The target is a helix-turn-helix domain protein from Cyanophyceae.

Target sequence: MTFGVIFVKDLYKSVVNKYMGLVRLRIREYAKERGWTIKEVSERSGVVYSTLRTYARSPGLATVDVTALQKLARTFDVMMEDLIEVVEE

Starting nanobody, numbered sequentially along the chain: QVKLEESGGGLVQAGRSLRLSCAASEHLSRFSYIGWFRQAPGKERESVAVIFYRFDVPSYADSVKGRFTISRDNAKKTLYLQMNSLKPEDTAVYYCAAKYRGRRTFDSWGQGTQVTVSS

The two are predicted to dock like this:
Amino acid sequence: MTFGVIFVKDLYKSVVNKYMGLVRLRIREYAKERGWTIKEVSERSGVVYSTLRTYARSPGLATVDVTALQKLARTFDVMMEDLIEVVEE
Amino acid sequence: QVKLEESGGGLVQAGRSLRLSCAASEHLSRFSYIGWFRQAPGKERESVAVIFYRFDVPSYADSVKGRFTISRDNAKKTLYLQMNSLKPEDTAVYYCAAKYRGRRTFDSWGQGTQVTVSS
Repeated sequence: MTFGVIFVKDLYKSVVNKYMGLVRLRIREYAKERGWTIKEVSERSGVVYSTLRTYARSPGLATVDVTALQKLARTFDVMMEDLIEVVEE
Repeated sequence: QVKLEESGGGLVQAGRSLRLSCAASEHLSRFSYIGWFRQAPGKERESVAVIFYRFDVPSYADSVKGRFTISRDNAKKTLYLQMNSLKPEDTAVYYCAAKYRGRRTFDSWGQGTQVTVSS
């Protein structure tokens, strides 16, 4: 049994709404662990470079593309929940 | 491996309420997601309500929004589904299911509890 894509989208939106301004993505951390540049992450994941730069630099996201998150999680070989960080305070 | 045990199902008249419980053999913090699924006869199993445990964020199927509420009691290792304003369309076997942190799928399932809503 697989978890539906629709629920993943709803859950992510709810996290961003609940923690608005405190949600960031661990893109730089996972890239550093693998010795990849942000450009290389873009090439490997298929996420457009400008989008990836925005995601990697943002201290607090208002929105994010769930498809992009899925591509990044697959590329880094991590779970989608591992990619998301809620920054305290 | 967690054991999940559902209870609280039964036969109720439309418009009435039921509360389902799911007792887990481990602390709920072991899961990234835990929630309720249902399967009606002749239909595919569908998600009803799921909690993204780490962020304490629920999500609901459109068909149950405003009527069902998922909640938890961490001390009791118990997940709940409060089902209000029940409709005949809610008739199904309801399953508690969990996804361990680090796993890709919901791989822990209860045996299910029958909910039947009569008109």

All structures here are computed models, and all binding outcomes are predictions drawn from them, not measurements.

## Positions 55 and 106

Modeling suggests that leucine in place of the binder's Phe55, with proline in place of Phe106, weakens the interface. Each replacement removes an aromatic ring, from CDR2 and CDR3 respectively. Neither this candidate nor the starting design docks reliably, so contacts cannot explain the loss. The starting design remains the incumbent.

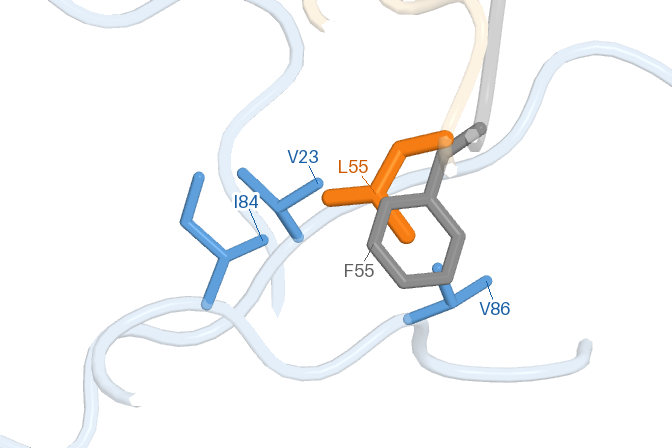
Leucine in place of Phe55 near target Val23, Ile84 and Val86, with the old binder laid onto the new pose (old side chain gray, new orange, target blue). These views use one predicted model apiece and draw its polar contacts as dashes; some don't hold up in repeat predictions, and the text doesn't count them.

## Position 54

The candidate with alanine in place of Arg54 is predicted to bind worse. CDR2 gives up a long, positively charged hydrogen-bond donor, but with both poses uncertain, no lost partner can be named. Arginine stays.

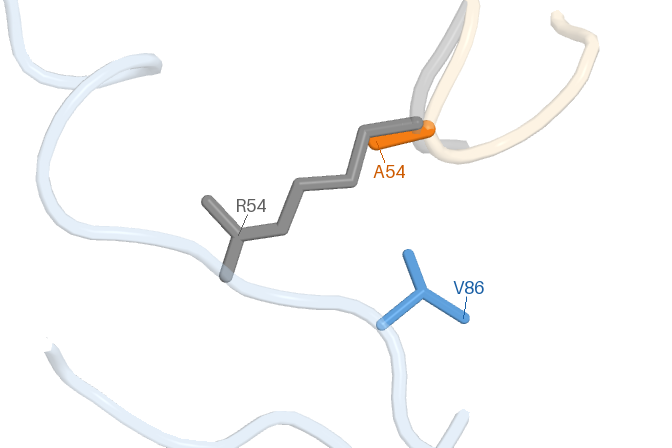
Alanine in place of Arg54 near target Val86, with the old binder laid onto the new pose.

## Position 33

With arginine in place of Tyr33, in CDR1, the predicted grip is about the same. There is still no dependable pose, so the tie says little about this position's preferences. Tyrosine stays.

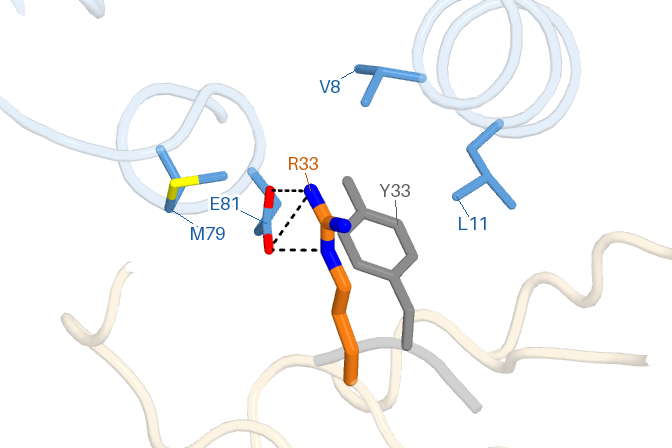
Arginine in place of Tyr33, with target Val8, Leu11, Met79 and Glu81.

## Position 99

The model indicates that glutamine in place of Lys99 strengthens the interface. A credible pose now emerges, although this CDR3 residue makes no consistent contact with the target. Removing the charge may help indirectly, perhaps through the loop's conformation. This candidate becomes the incumbent.

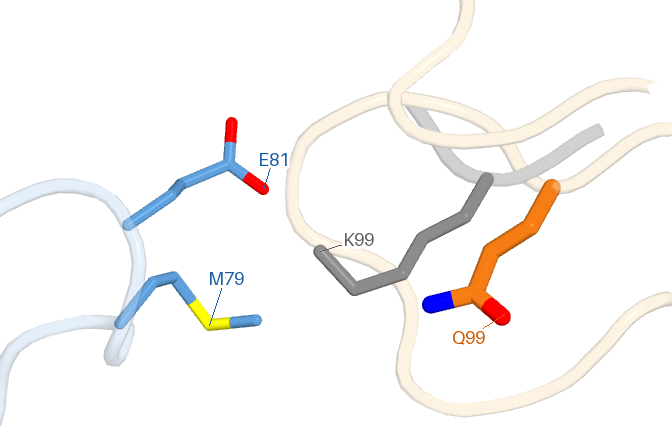
Glutamine in place of Lys99, with target Met79 and Glu81.

## Positions 29 and 55

The candidate with aspartate in place of Ser29 and leucine in place of Phe55 is expected to bind far worse. In the incumbent, Ser29 of CDR1 has no lasting partner, whereas Phe55 nestles against target Val15, Tyr19, Ile84 and Val86 and forms backbone hydrogen bonds with target Lys18 and Tyr19. The candidate has no reliable pose and is dropped. Losing the ring is a plausible cause, though the added charge may contribute.

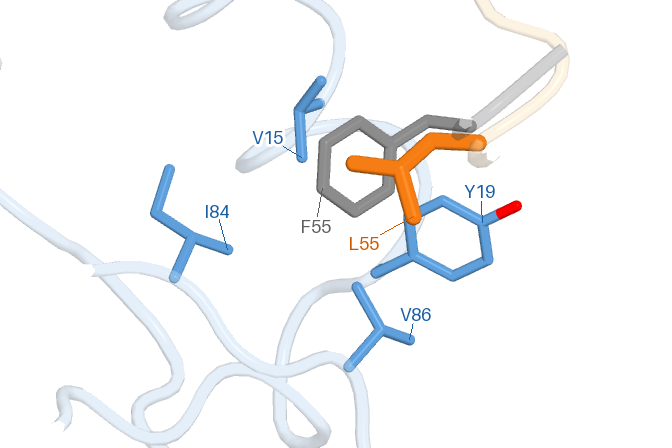
Leucine in place of Phe55, with target Val15, Tyr19, Ile84 and Val86.

## Position 58

With threonine in place of Pro58, the modeled grip improves. Proline only grazes target Leu11, and threonine grazes Leu11 and Ser14. Elsewhere, binder Tyr33 gains a hydrogen bond to target Tyr12 and binder Arg104 a salt bridge with target Asp77, while binder Phe106 leaves target Phe3. Freeing the CDR2 backbone from proline's constraint may let the binder settle differently. Threonine joins the incumbent.

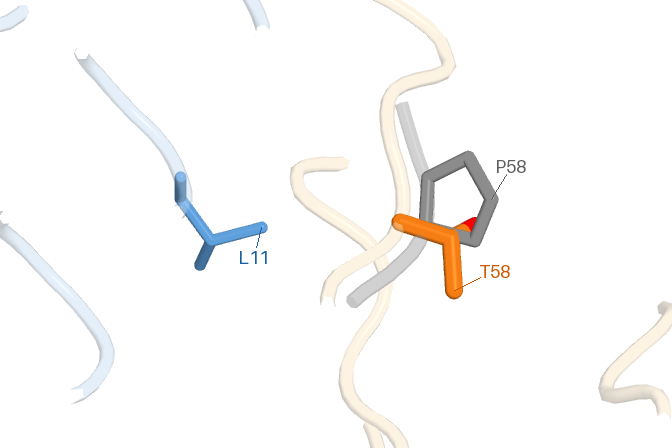
Threonine in place of Pro58, with target Leu11.

## Positions 33 and 55

The model predicts that asparagine in place of Tyr33, with tyrosine in place of Phe55, greatly weakens the interface. The incumbent's Tyr33 rests on target Leu11 and hydrogen-bonds to Tyr12, while its Phe55 occupies the hydrophobic patch around target Val15 and Ile84. Both replacements make these positions more polar, and no dependable pose survives. Either could be responsible, and neither is kept.

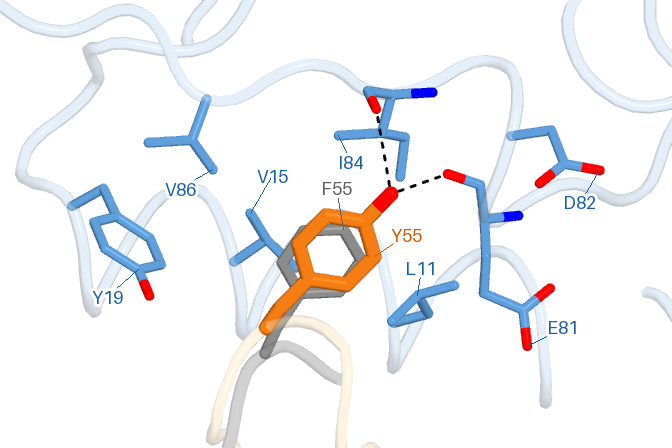
Tyrosine in place of Phe55, with target residues including Val15, Tyr19, Ile84 and Val86.

## Positions 33 and 106

The candidate with methionine in place of Tyr33 and leucine in place of Phe106 is predicted to bind far worse. The original rings lie against target Leu11 and Phe7 respectively, and methionine cannot reproduce the tyrosine hydroxyl's bond to target Tyr12. The pose becomes uncertain, suggesting that hydrophobicity alone is not enough at one or both sites. The incumbent stands.

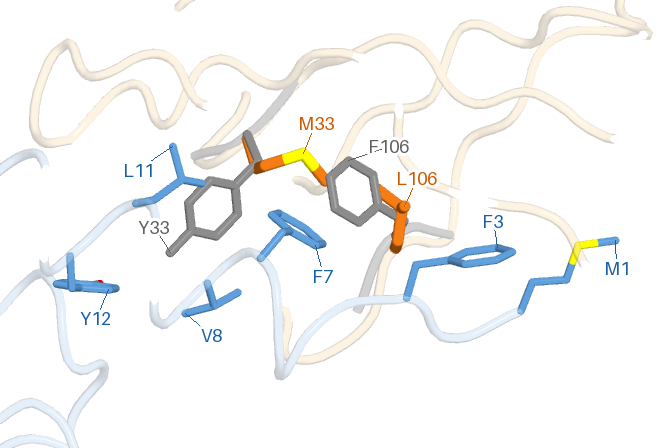
Methionine in place of Tyr33 and leucine in place of Phe106, laid onto the earlier pose, with target residues including Phe3, Phe7, Leu11 and Tyr12.

## Position 55

With leucine in place of Phe55 as the only replacement, the computed grip is far worse. Docking becomes unreliable, so this change is damaging by itself. A broad, flat ring probably spans target Val15, Tyr19, Ile84 and Val86 in a way that a smaller, branched side chain cannot. Phenylalanine stays.

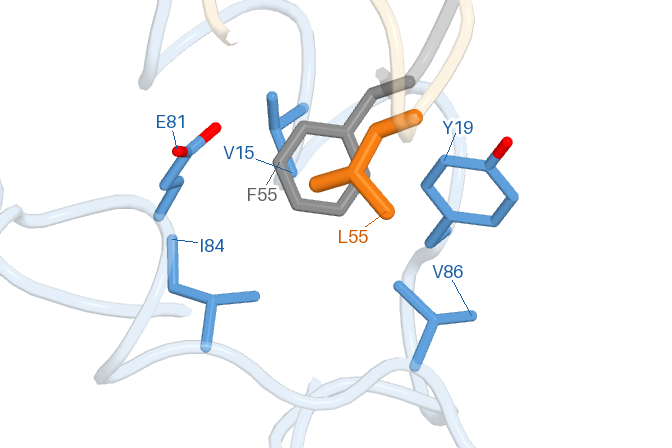
Leucine in place of Phe55, with target Val15, Tyr19, Glu81, Ile84 and Val86.

## Positions 30 and 53

Modeling suggests that serine in place of Arg30, with valine in place of Tyr53, strengthens the interface. Neither position, in CDR1 and CDR2 respectively, holds a steady target contact before or after, and binder Asp56 even loses its salt bridge with target Lys18. The contacts do not explain the gain. Both replacements enter the incumbent, their separate contributions unknown.

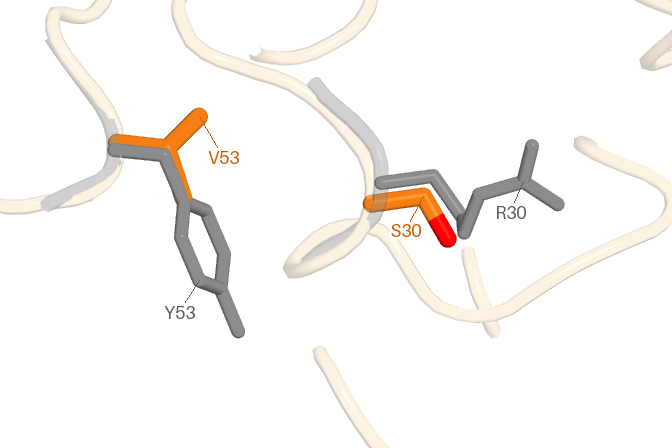
Serine in place of Arg30 and valine in place of Tyr53, with no target residue close enough to draw.

## Position 99

The candidate with glycine in place of Gln99 is expected to bind far worse. Glutamine by now brushes target Met79, while glycine has no steady partner. Binder Asp56 regains its bridge to target Lys18 and binder Thr105 meets target Met1, so the contacts hardly account for the loss. With glutamine outperforming both lysine and glycine, CDR3 may need support from an uncharged side chain here. Glutamine stays.

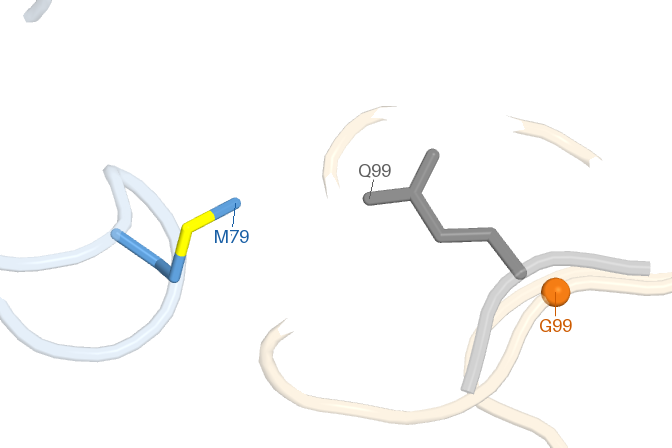
Glycine in place of Gln99, with target Met79.

## Position 103

With isoleucine in place of Arg103, the predicted grip is about the same. Both side chains merely skim target Met79, which probably explains why this CDR3 position tolerates such different chemistry. The incumbent keeps arginine.

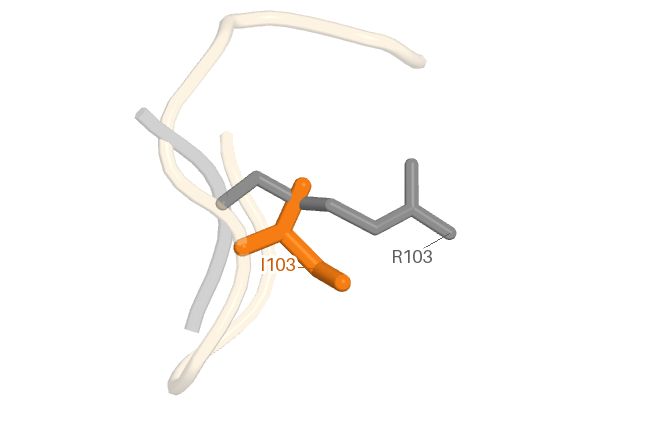
Isoleucine in place of Arg103, with no target residue close enough to draw.

## Positions 50 and 52

The model indicates that leucine in place of both Val50 and Phe52 strengthens the interface. In CDR2, Leu50 keeps valine's contacts with target Phe7 and Leu11. Leu52 retains target Leu11 and Tyr12 but gives up Val15 and Glu81. Meanwhile, binder Phe55 reaches target Glu81, binder Val57 meets target Leu11, and the salt bridge from binder Asp56 to target Lys18 returns. Redistributing hydrophobic bulk may seat the loop more snugly. The pair is carried forward together.

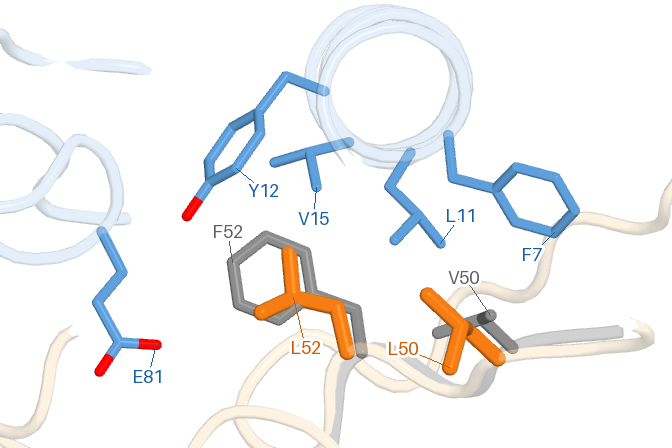
Leucine in place of Val50 and Phe52, with target Phe7, Leu11, Tyr12, Val15 and Glu81.

## Positions 32 and 50

The candidate with glycine in place of Ser32 and arginine in place of Leu50 is predicted to bind far worse. Glycine removes the CDR1 hydroxyl that hydrogen-bonds to target Glu81, and arginine brings a charge to the position facing nonpolar target Phe7 and Leu11. Either could explain why no reliable pose remains. The incumbent stands.

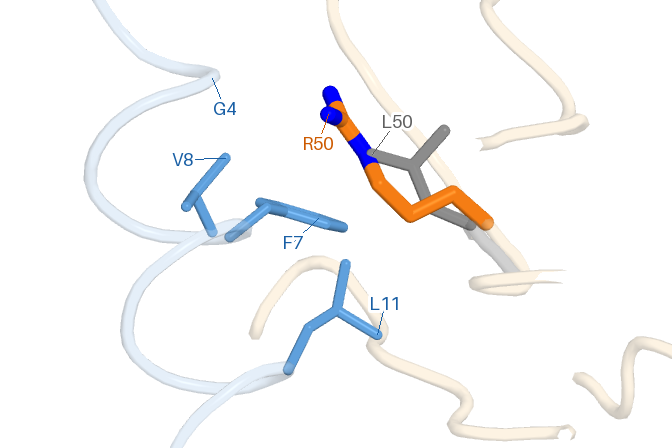
Arginine in place of Leu50, laid onto the earlier pose, with target Gly4, Phe7, Val8 and Leu11.

## Position 52

With tyrosine in place of Leu52, the modeled grip is far worse. Leucine fits against target Leu11 and Tyr12, whereas the candidate has no dependable pose. Because phenylalanine was accommodated earlier, albeit beside binder Val50, the likely problem is the hydroxyl, or crowding now that position 50 is larger. Leucine stays.

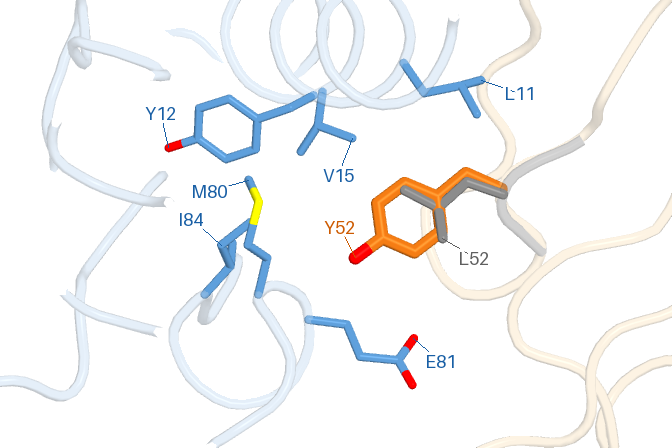
Tyrosine in place of Leu52, with target residues including Leu11, Tyr12, Val15 and Glu81.

## Position 33

The model predicts that glutamate in place of Tyr33 weakens the interface. Tyrosine lies against target Leu11, which glutamate scarcely reaches. Binder Ser47 and Leu50 shift from target Phe7 to Ile6, and binder Ser32 loses its hydrogen bond to target Glu81. A carboxylate seems poorly suited to this nonpolar surface and may displace the binder. Tyrosine stays.

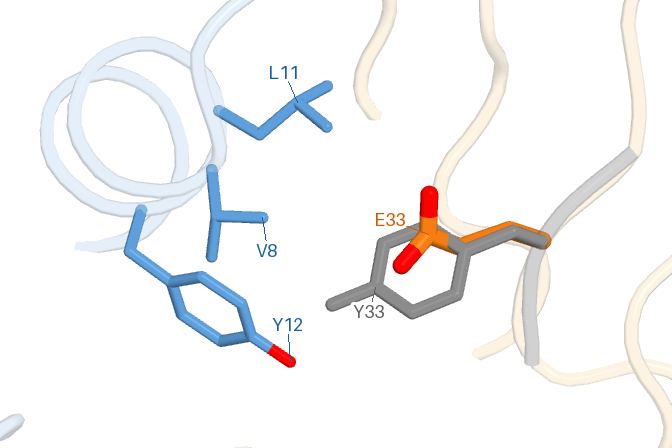
Glutamate in place of Tyr33, with target Val8, Leu11 and Tyr12.

## Positions 59 and 104

The candidate with glutamate in place of Ser59 and tyrosine in place of Arg104 is expected to bind about as well. In CDR2, Glu59 keeps serine's contacts with target Phe7 and Leu11 and adds a hydrogen bond to target Ser14, but presses against the like-charged target Asp10. In CDR3, Tyr104 still rests on target Met79 but forfeits the salt bridge with Asp77. Binder Ala61 also leaves target Phe7. Gains and losses may cancel, and the incumbent stands.

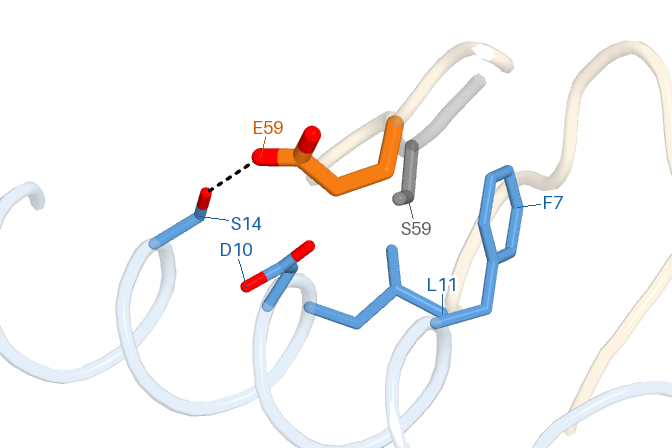
Glutamate in place of Ser59, with target Phe7, Asp10, Leu11 and Ser14.

## Position 33

With leucine in place of Tyr33, the computed grip is about the same. The side chain trades target Leu11 for Phe3, while binder Ser59 and Ala61 lose touch with target Phe7. Unlike glutamate, leucine apparently finds enough alternative hydrophobic contact to compensate. The incumbent keeps tyrosine.

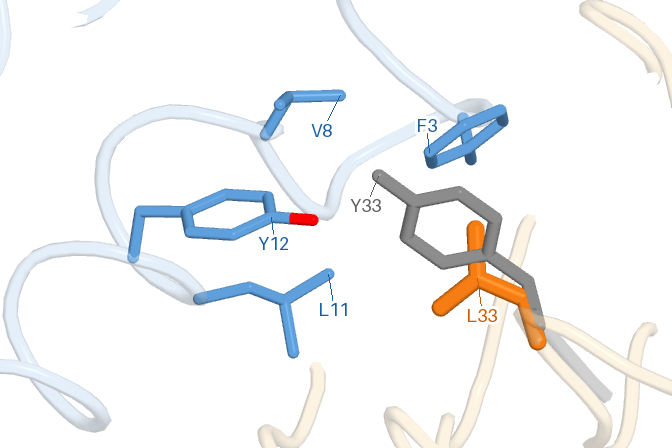
Leucine in place of Tyr33, with target Phe3, Val8, Leu11 and Tyr12.

## Position 55

Modeling suggests that tyrosine in place of Phe55 weakens the interface. The ring still meets target Val15, Tyr19 and Val86, but loses Glu81, Ile84 and the backbone hydrogen bond with Tyr19. Binder Arg54 also loses its hydrogen bonds to the backbone of target Glu81 and Ile84, and binder Asp56 its salt bridge with target Lys18. The hydroxyl probably keeps the ring from seating fully, disturbing its neighbors. Phenylalanine stays.

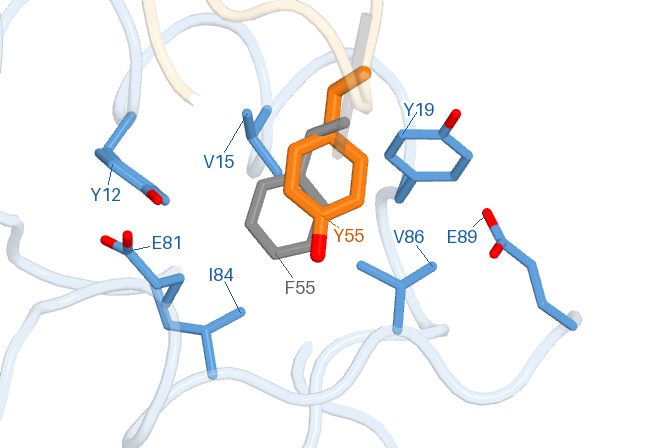
Tyrosine in place of Phe55, with target residues including Val15, Tyr19, Glu81, Ile84 and Val86.

## The resulting design

The best design overall carries Ser30, Leu50, Leu52, Val53, Thr58 and Gln99. It is predicted to bind far better than the starting nanobody, and its interface is modeled with confidence.

Final sequence: QVKLEESGGGLVQAGRSLRLSCAASEHLSSFSYIGWFRQAPGKERESVALILVRFDVTSYADSVKGRFTISRDNAKKTLYLQMNSLKPEDTAVYYCAAQYRGRRTFDSWGQGTQVTVSS

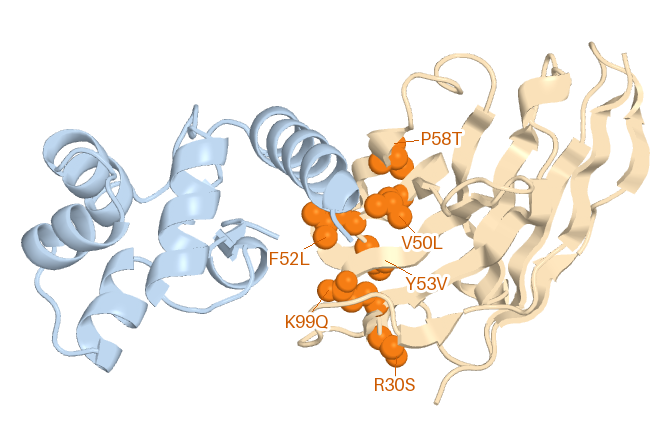
The final complex, with the target pale blue, the binder pale orange and the side chains that differ from the start as orange spheres.

The predictions favor a largely hydrophobic interface carried by CDR2. The binder's position 55 prefers phenylalanine, set against target Val15, Tyr19, Ile84 and Val86. Binder Leu50, Leu52 and Val57, helped by Tyr33 and Ser59, cover the helical face around target Leu11, while framework Ser47 and Ala61 meet target Phe7. Position 33 also accepts leucine.

Polar contacts complete the favored arrangement: binder Ser32 with target Glu81, binder Arg54 with the backbone of target Glu81 and Ile84, and binder Asp56 with target Lys18. Binder Arg104 pairs with target Asp77, though that bridge may be negotiable. Glutamine at 99, threonine at 58 and the pairing of serine at 30 with valine at 53 appear to help indirectly.

The predictions argue against leucine or tyrosine at the binder's position 55, tyrosine at 52, glutamate at 33, alanine at 54 and glycine at 99, and less directly against a charge at 50. They favor closely fitted nonpolar side chains at the center over simply adding bulk or salt bridges.